Engineer: The target is Hda, the DnaA regulatory inactivator from Pseudomonadota. Our minibinder's site covers its extended N-terminal segment, a helix face, and a neighboring strand and loop.

Target sequence: MQQLVLDLGLVPAPSLDNFIARGNEAVVAHLREWLQAHPRAPLPIYLWGPPGSGKTHLLRAAAHALAMSGDAVGWLDARTTTLQAFDEVWSVVLLDDVHDYTPQQQAAAFNWLVNAQSPTSGPQRAVLAAGDRPPADLPLRDDLRSRLGWGHVFQLRPLDEAERRAVLQRAAAARGMALPDEVVEYLLARFARDLSSLMALLERLDGYALRTQRAITTALVRAMLADE

Starting binder: SSDDVIIEDIEEEIDENGNLVITLYVRVPKEKVSEFLGFVLYRAAMGIVDFPATPVDDDDDDENAVRYRVTFVIVDGRAVLLSLVRLPN

Computed backbone of the complex, before any changes:
């Protein structure tokens, strides 16, 4: 196969250091210790909170740190239709958006949790999971719900408007993007409840501005949304 | 060059649901590992399938590079991460 050079661009690495921890200091401290532990504690960690609370950022930050350290990571989220079996090479499994799992995804998640606890060889594997509500309220089969609630459970406080603004501005600065205040307000107003959508829009906008060689304005954002 | 991130191999298969499963084997200079992992995790989390890459004739092997195996499935035009593994030397 012909080799390809991958163009990384200016994509900032997700980290616990660039998560706004106000009101969430305990979960960040616990994750930092957990990520650095040798051996890593296998007791499940479950994070819950509404959209915009930073769950995706924390899972991405954890995955980044784990992969940097040479840990192998298995991923399951509600978008996954390919339900692979537990892989013995994984030292950590990540389960995102468990509240949206189909019965098939729930079966796969349970299988992963059982095998993480009792692998064929080697130490127990670690588990980090996320959902939108406390474990007791999850619409999941009883055995899966029980296991997610058995370990450490952390509630994430959602970001307020000023905190979301700060995250957006920090992400733009990290990409070298100049966002006028009017563009920041436009993005926040249209996507106030969904930080993940804001980050995706920022990525699209950066690429669109580069492709069109245009300055970032609210007009450019509107053109991007109409065109794409 | 020895400072480039190189996709050395791509494996493709169709899963039992008809979805394309892609495995990338990537050689990463040690100084670019953080950037590479950030790139992968961000694009996969956002569902972005476009991975900008250009052909290279032949590249210098770097003994200090690390290798990763990254597996995605393509669902409804979006990339979904399945596995991220640092390969042994």
């Amino acid at each position: 196969m012909q080799q390809l050079v991958l163009d990384l661009g200016l994509v900032p690495a997700p980290s616990l250091d660039n998560f706004i921890a106000r009101g969430n200091e305990a979960v960040v401290a616990h994750l930092r210790e957990w990520l650095q532990a040798h051996p890593r504690a296998p007791l499940p960690i479950y994070l819950w909170g509404p959209p915009g609370s930073g769950k995706t950022h924390l899972l991405r930050a954890a995955a980044h740190a784990l992969a940097m350290s040479g840990d192998a990571v298995g991923w399951l989220d509600a978008r996954t239709t390919t339900l692979q079996a537990f892989d013995e090479v994984w030292s950590v499994v990540l389960l995102d958006d468990v509240h949206d799992y189909t019965p098939q995804q729930q079966a796969a998640a349970f299988n992963w949790l059982v095998n993480a606890q009792s692998p064929t060889s080697g130490p127990q594997r670690a588990v980090l999971a996320a959902g939108d509500r406390p474990p007791a309220d999850l619409p999941l089969r009883d055995d899966l719900r029980s296991r997610l609630g058995w370990g450490h459970v952390f509630q994430l406080r959602p970001l307020d408007e000023a905190e979301r603004r700060a995250v957006l501005q920090r992400a733009a600065a990290a990409r070298g993007m100049a966002l006028p205040d009017e563009v920041v307000e436009y993005l926040l107003a249209r996507f106030a409840r969904d930080l993940s959508s804001l980050m995706a829009l920022l990525e699209r906008l950066d690429g669109y501005a580069l492709r069109t060689q245009r300055a970032i304005t609210t007009a450019l954002v509107r053109a991007m949304l109409a065109d794409e | 060059s020895s400072d480039d991130v190189i996709i050395e191999d791509i494996e493709e298969e169709i899963d039992e649901n008809g979805n394309l499963v892609i495995t990338l084997y990537v050689r990463v200079p040690k100084e670019k590992v953080s950037e590479f992992l950030g790139f992968v995790l961000y694009r996969a989390a956002m569902g972005i399938v476009d991975f900008p890459a250009t052909p290279v004739d032949d590249d210098d092997d770097d003994e200090n590079a690390v290798r990763y195996r990254v597996t995605f499935v393509i669902v409804d035009g979006r990339a979904v991460l399945l596995s991220l593994v640092r390969l042994p030397n």

Analyst: All structures and binding effects here are computed, not measured. Swaps are always in the binder, and each round is compared with the baseline, the best design so far.

Engineer: The first round is D4Y, I7W and L81Y. Asp4 touches Hda's Val5, Ile7 its Leu6, and Leu81 its Trp75. Sort the prediction: stronger binder, weaker binder, or no change?

Analyst: Weaker binder. Trp7 keeps its backbone pairing with Hda's Leu4, but its packing moves from Leu6 to Leu4. The large ring may fit poorly, though no swap is isolated.

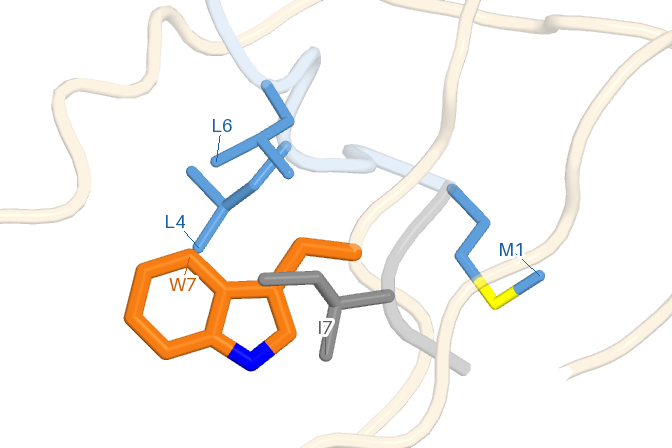
I7W near Hda's Met1, Leu4 and Leu6, with the old side chain gray, the new one orange and target residues blue. Here and below, any dashes link polar atoms that lie close in one sampled model; the text counts only contacts that most of the models share.

Engineer: Take A53T, P55K and R69S. Ala53 touches Hda's Leu4 and Leu6, Pro55 its Gln2 and Leu4, and Arg69 forms a salt bridge with its Asp87. Is this likely to harm binding?

Analyst: Yes, it is predicted to be harmful. Thr53 adds Hda's Val5 and Lys55 keeps proline's partners, but the salt bridge disappears. A hydroxyl among leucines, or losing proline's rigidity, may contribute.

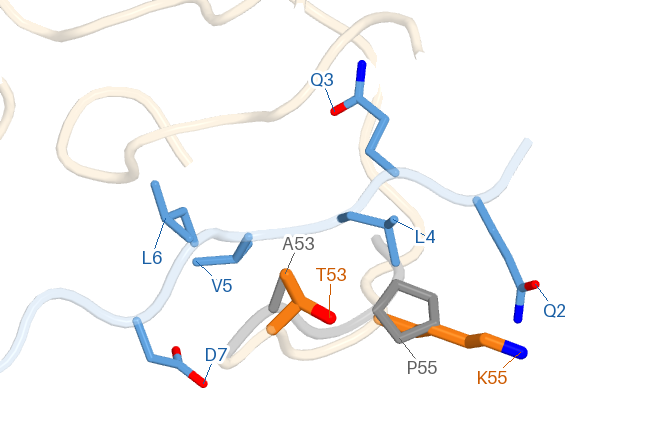
A53T and P55K beside Hda's Gln2 through Asp7.

Engineer: With L37Q and M46N, we replace a leucine against Hda's His64, Ala67 and Met68, and a methionine against its Ala200. Is the modelled binder stronger or weaker than the baseline?

Analyst: Far weaker, with no reliable placement on Hda. Polar glutamine probably suits that largely nonpolar patch badly.

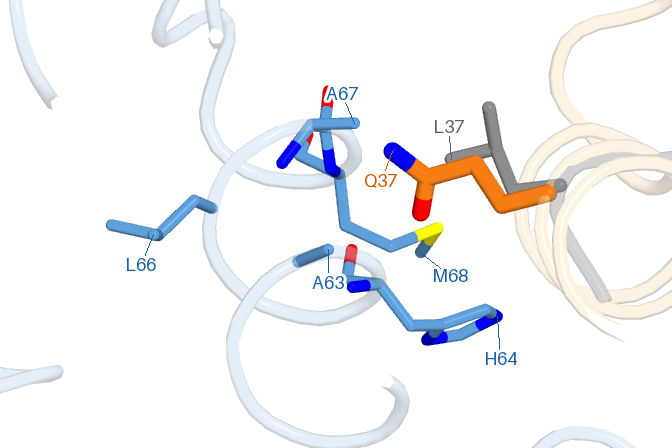
L37Q, laid onto the earlier pose, near Hda's His64, Ala67 and Met68.

Engineer: Consider E35W, L41W and T54Y. Glu35 grazes Hda's Leu8, Leu41 rests on its Ala63 and His64, and Thr54 pairs backbones with its Val5. Is the prediction stronger, weaker or unchanged?

Analyst: Much weaker, and the pose is too uncertain to read contacts. Tryptophan at 41 may crowd the target helix.

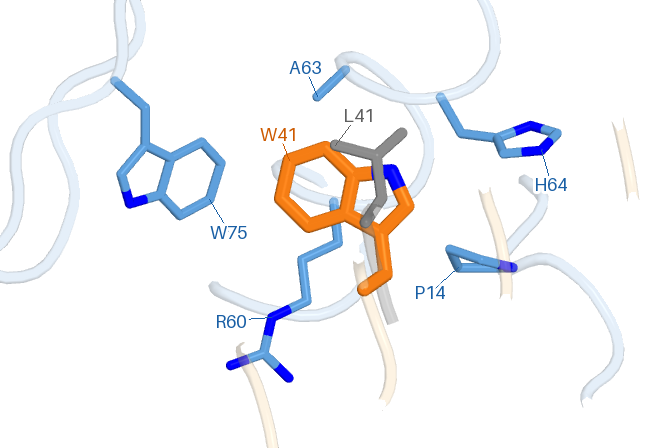
L41W near Hda's Arg60, Ala63, His64 and Trp75.

Engineer: What about F36L and L81Y? Phe36 lies against Hda's Leu6 and Leu8, and Leu81 against its Trp75. Should we expect harm?

Analyst: Yes, a large predicted loss. Leu36 reaches only Hda's Leu8, and Tyr81 hardly meets its Trp75. Spanning both leucines may take phenylalanine's broad ring.

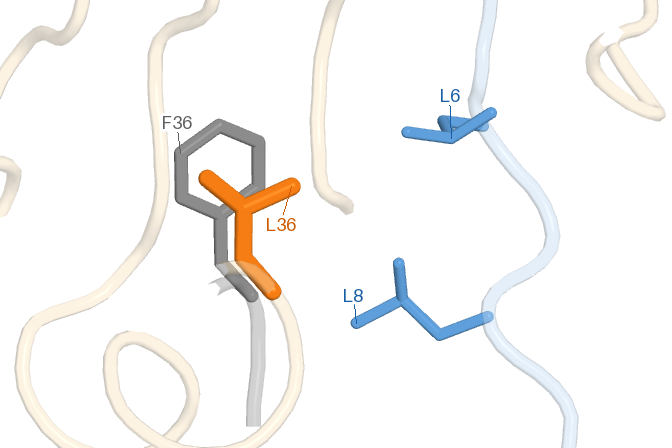
F36L beside Hda's Leu6 and Leu8.

Engineer: Now E8Y, F36I and V75I. Glu8 brushes Hda's Met1 and Gln3, Phe36 spans its two leucines, and Val75 touches its Thr81. Which describes the prediction, stronger or weaker?

Analyst: Weaker. Tyr8 meets Hda's Gln3 and Ile75 shifts to its Thr80, but Ile36 scarcely reaches either leucine. That again suggests position 36 needs more reach.

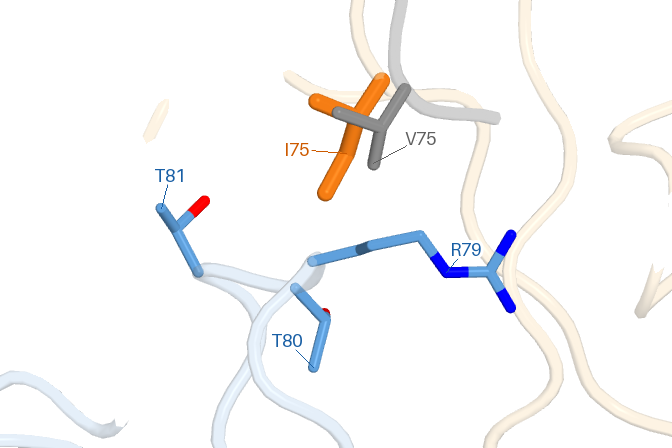
V75I near Hda's Arg79, Thr80 and Thr81.

Engineer: For D4E and V80L, Asp4 touches Hda's Val5, and Val80 its Arg79 and Thr80. Which bin: stronger, weaker or no change?

Analyst: A stronger predicted binder, so both swaps enter the baseline. Glu4 still touches Hda's Val5, and Leu80 its Arg79. These similar contacts don't explain the gain.

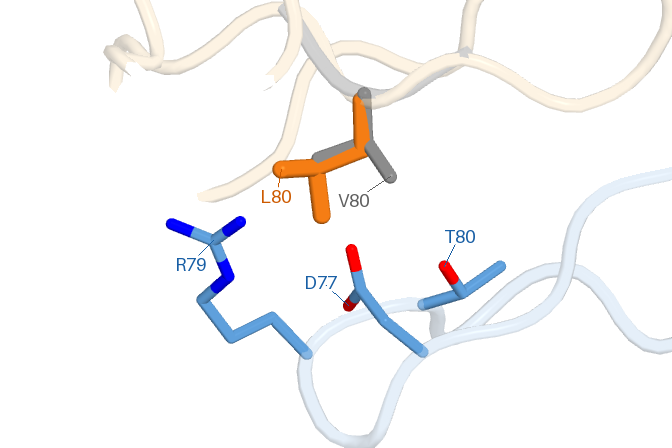
V80L near Hda's Asp77, Arg79 and Thr80.

Engineer: Next come L37R and V73P. Leu37 sits on Hda's His64, Ala67 and Met68, and Val73 on its Thr82. Is binding likely to suffer?

Analyst: Yes, the predicted loss is severe, with no dependable pose. Arginine brings charge to a nonpolar contact, and proline removes a backbone hydrogen-bond donor from a strand. Either could be responsible.

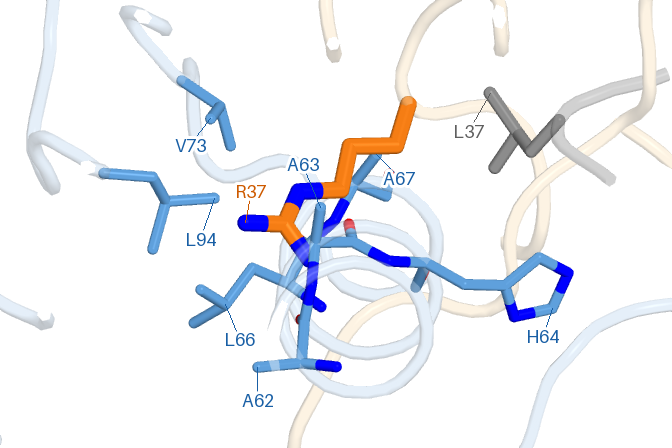
L37R, laid onto the earlier pose, near Hda's Ala63, His64 and Ala67.

Engineer: Take E4L, F39Y and L81Y. Glu4 touches Hda's Val5, Phe39 its Leu6 and Leu8, and Leu81 its Trp75. Stronger or weaker than the baseline?

Analyst: Neither; predicted binding is about equal, and the baseline stays. All three keep their partners. Tyrosine seems tolerable at 81, which casts suspicion on its companions in the earlier rounds.

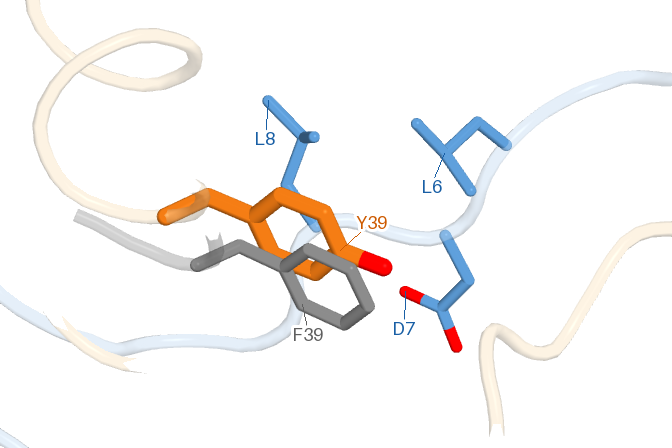
F39Y beside Hda's Leu6, Asp7 and Leu8.

Engineer: Consider I6Y, S34Y and G38M. Ile6 touches Hda's Gln3 and Val5, Ser34 hydrogen-bonds to its His64, and Gly38 skims its Ala13, Pro14 and His64. Stronger, weaker or unchanged?

Analyst: Weaker, as modelled. Tyr34 and Met38 add packing around Hda's Ala13, but serine's side-chain hydrogen bond goes, and binder Leu37 loses Hda's His64. The bulk may hold the helices apart.

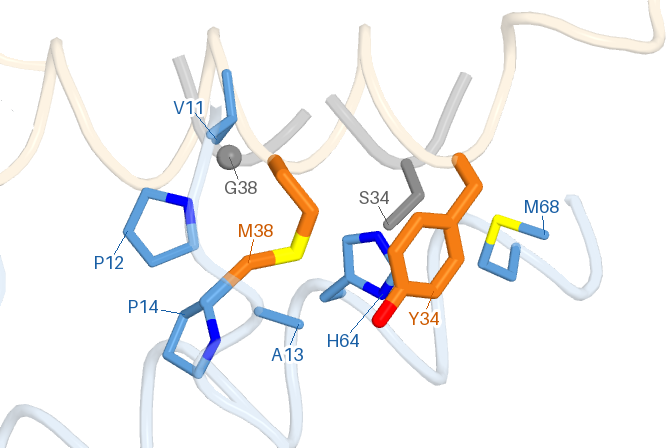
S34Y and G38M near Hda's Ala13, Pro14, His64 and Met68.

Engineer: What about E8Q, A53V and T71R? Glu8 brushes Hda's Met1 and Gln3, Ala53 touches its Leu4, and Thr71 has no consistent partner. Likely harmful?

Analyst: No, predicted beneficial, and all three join the baseline. Gln8 meets Hda's Gln3, Val53 covers its Leu4, Val5 and Leu6, and Arg71 hydrogen-bonds to its Gln84. Valine reaches what threonine does without a hydroxyl, which may help, though the credit can't be divided.

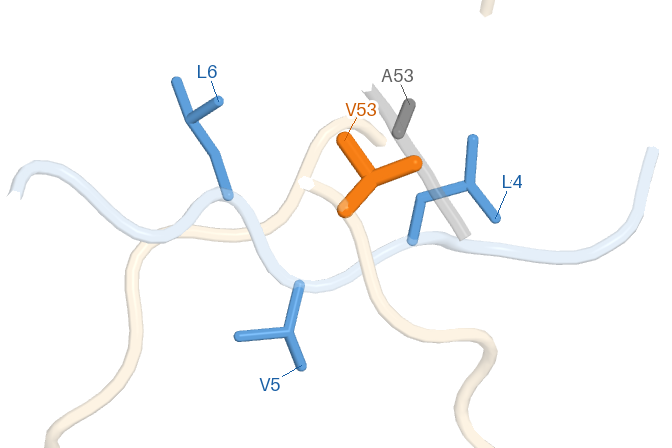
A53V beside Hda's Leu4, Val5 and Leu6.

Engineer: Now P52K, L82M and L84Y. The old residues pair backbones with Hda's Asp7, Trp75 and Val73, respectively. Leu82 also touches its Thr82 and Gln84, and Leu84 its Ala67. Is the expected binding stronger or weaker?

Analyst: Far weaker. The pairings survive, while Lys52 loses proline's packing against Hda's Asp7 and Tyr84 adds packing against its Val73. Crowding is possible, but the contacts don't explain so large a drop.

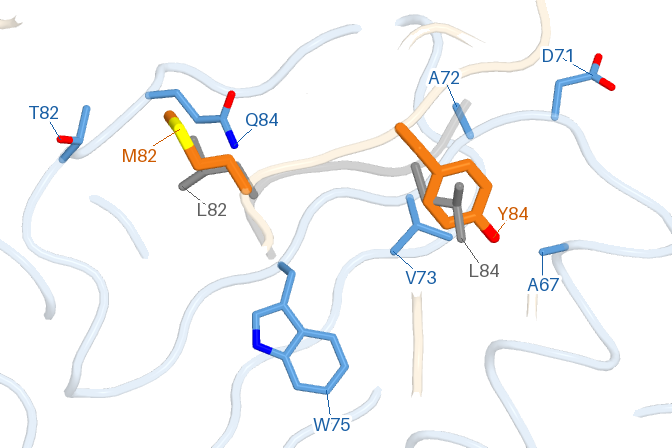
L82M and L84Y near Hda's Ala67, Val73, Trp75, Thr82 and Gln84.

Engineer: For I6S, D59N and L82A, Ile6 touches Hda's Gln3 and Val5, Asp59 its Gln3, and Leu82 its Thr82 and Gln84. Sort the prediction: stronger, weaker or no change?

Analyst: Weaker by a wide margin. Ser6 hydrogen-bonds to Hda's Gln3 but loses its Val5, Asn59 has no lasting contact, and Ala82 keeps only its backbone pairing. Lost side-chain packing is a plausible cause.

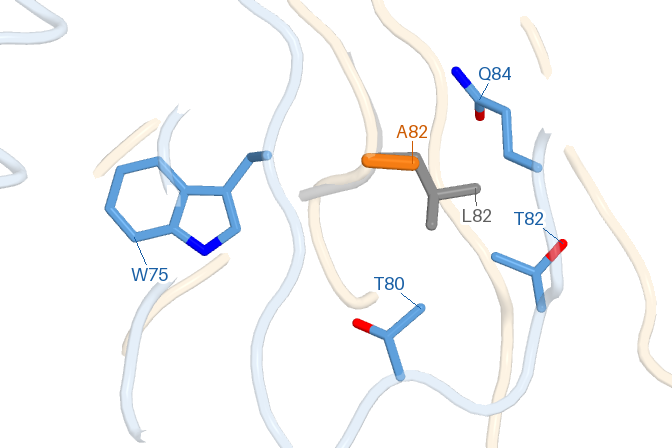
L82A near Hda's Trp75, Thr82 and Gln84.

Engineer: Take V33A, A45E and M46E. Val33 touches Hda's Met68, Ala45 grazes its Arg60, and Met46 now lacks a regular partner. Should we expect harm?

Analyst: No, predicted binding improves, and this becomes the baseline. Ala33 keeps Hda's Met68, Glu46 touches its Ala200, and Glu45 forms salt bridges with its Arg60 and Arg79. That charge pairing is the likeliest reason, though it isn't tested alone.

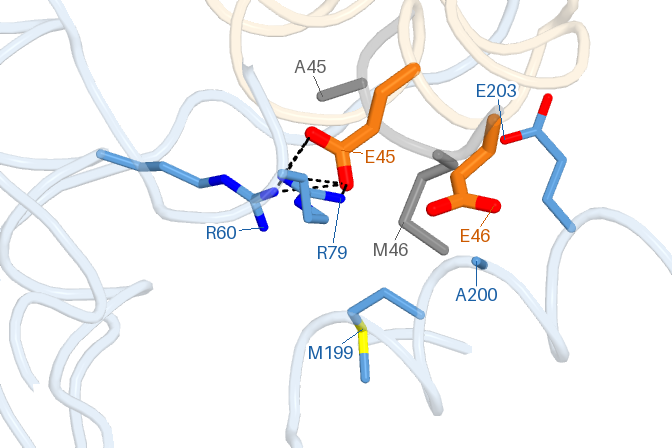
A45E and M46E near Hda's Arg60, Arg79 and Ala200.

Engineer: Next are D9E, E35L and L80V. Asp9 skims Hda's Met1 and Glu35 its Leu8, while Leu80 rests on its Arg79 and Thr80. A stronger binder or a weaker one?

Analyst: Neither in the prediction, so the baseline holds. Leu35 settles against Hda's Leu8 and Val80 keeps its Arg79, but salt bridges to its Glu203 and Asp87 vanish elsewhere. The changes may cancel.

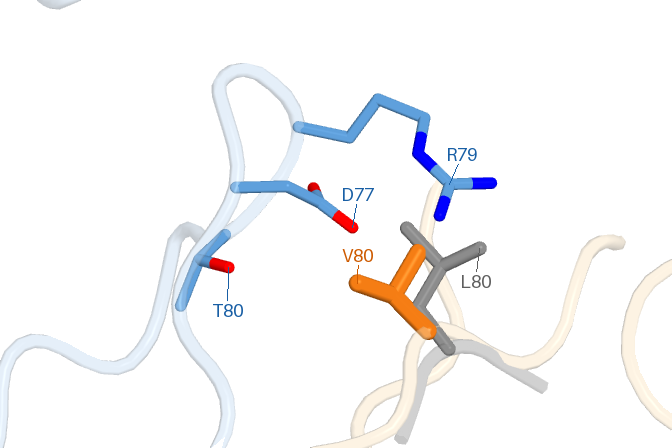
L80V near Hda's Asp77, Arg79 and Thr80.

Engineer: Consider A33S and P52L. Ala33 touches Hda's Met68, and Pro52 both lies against and pairs with its Asp7. Stronger, weaker or no change?

Analyst: No real predicted change, so neither is kept. Ser33 retains its contact and Leu52 only the backbone bond, suggesting that proline's packing is dispensable here.

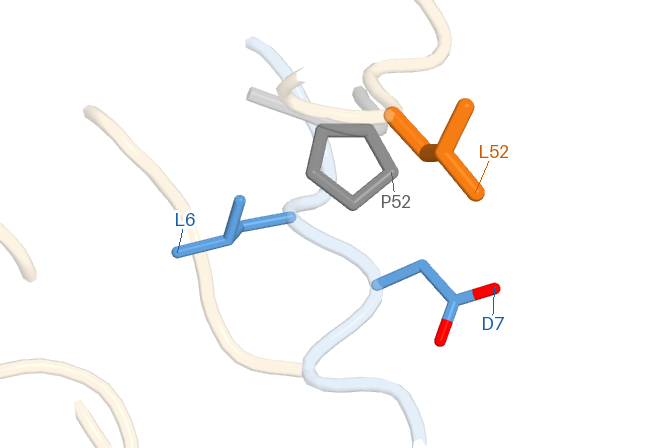
P52L beside Hda's Leu6 and Asp7.

Engineer: What about N19D and L80V? Asn19 hydrogen-bonds to Hda's Thr81, and Leu80 touches its Arg79 and Thr80. Likely harmful?

Analyst: No, predicted neutral, and the baseline stands. Asp19 keeps the hydrogen bond and Val80 still meets Hda's Arg79. Either valine or leucine appears adequate there.

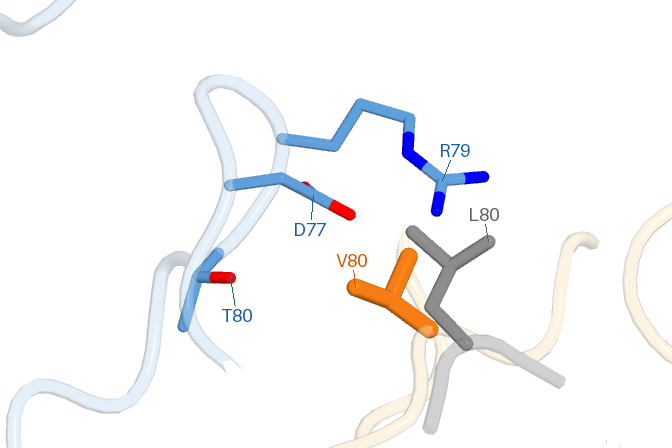
L80V beside Hda's Asp77, Arg79 and Thr80.

Engineer: Which design is best overall?

Analyst: The one carrying D4E, E8Q, V33A, A45E, M46E, A53V, T71R and V80L. It is predicted to bind far better than the start, with a confidently modelled interface.

Final binder: SSDEVIIQDIEEEIDENGNLVITLYVRVPKEKASEFLGFVLYRAEEGIVDFPVTPVDDDDDDENAVRYRVRFVIVDGRALLLSLVRLPN

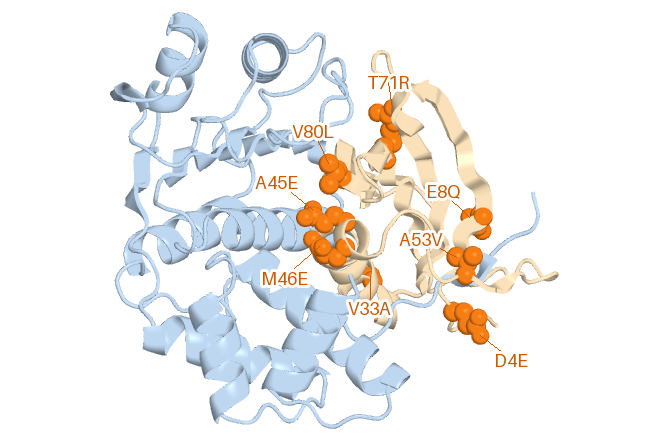
The final complex, with Hda pale blue, the binder pale orange and side chains that differ from the start as orange spheres.

Engineer: So what does Hda want from a binder?

Analyst: The predictions favor backbone pairing supported by well-sized nonpolar side chains, although grouped swaps make each preference an inference. Along Hda's N-terminal segment, that means binder Ile6, Ile7, Val53, Phe36 and an aromatic ring at 39. Binder Leu37 and Leu41 cover the target helix, with small residues at 34 and 38, while Leu82 and Leu84 pair with the target strand.

Around that core, they favor binder Glu45 between Hda's Arg60 and Arg79, and binder Arg71 reaching Hda's Gln84. They disfavor polar or charged residues at 37, smaller side chains at 36 or 82, proline at 73, and extra bulk at 34, 38, 41 or 84.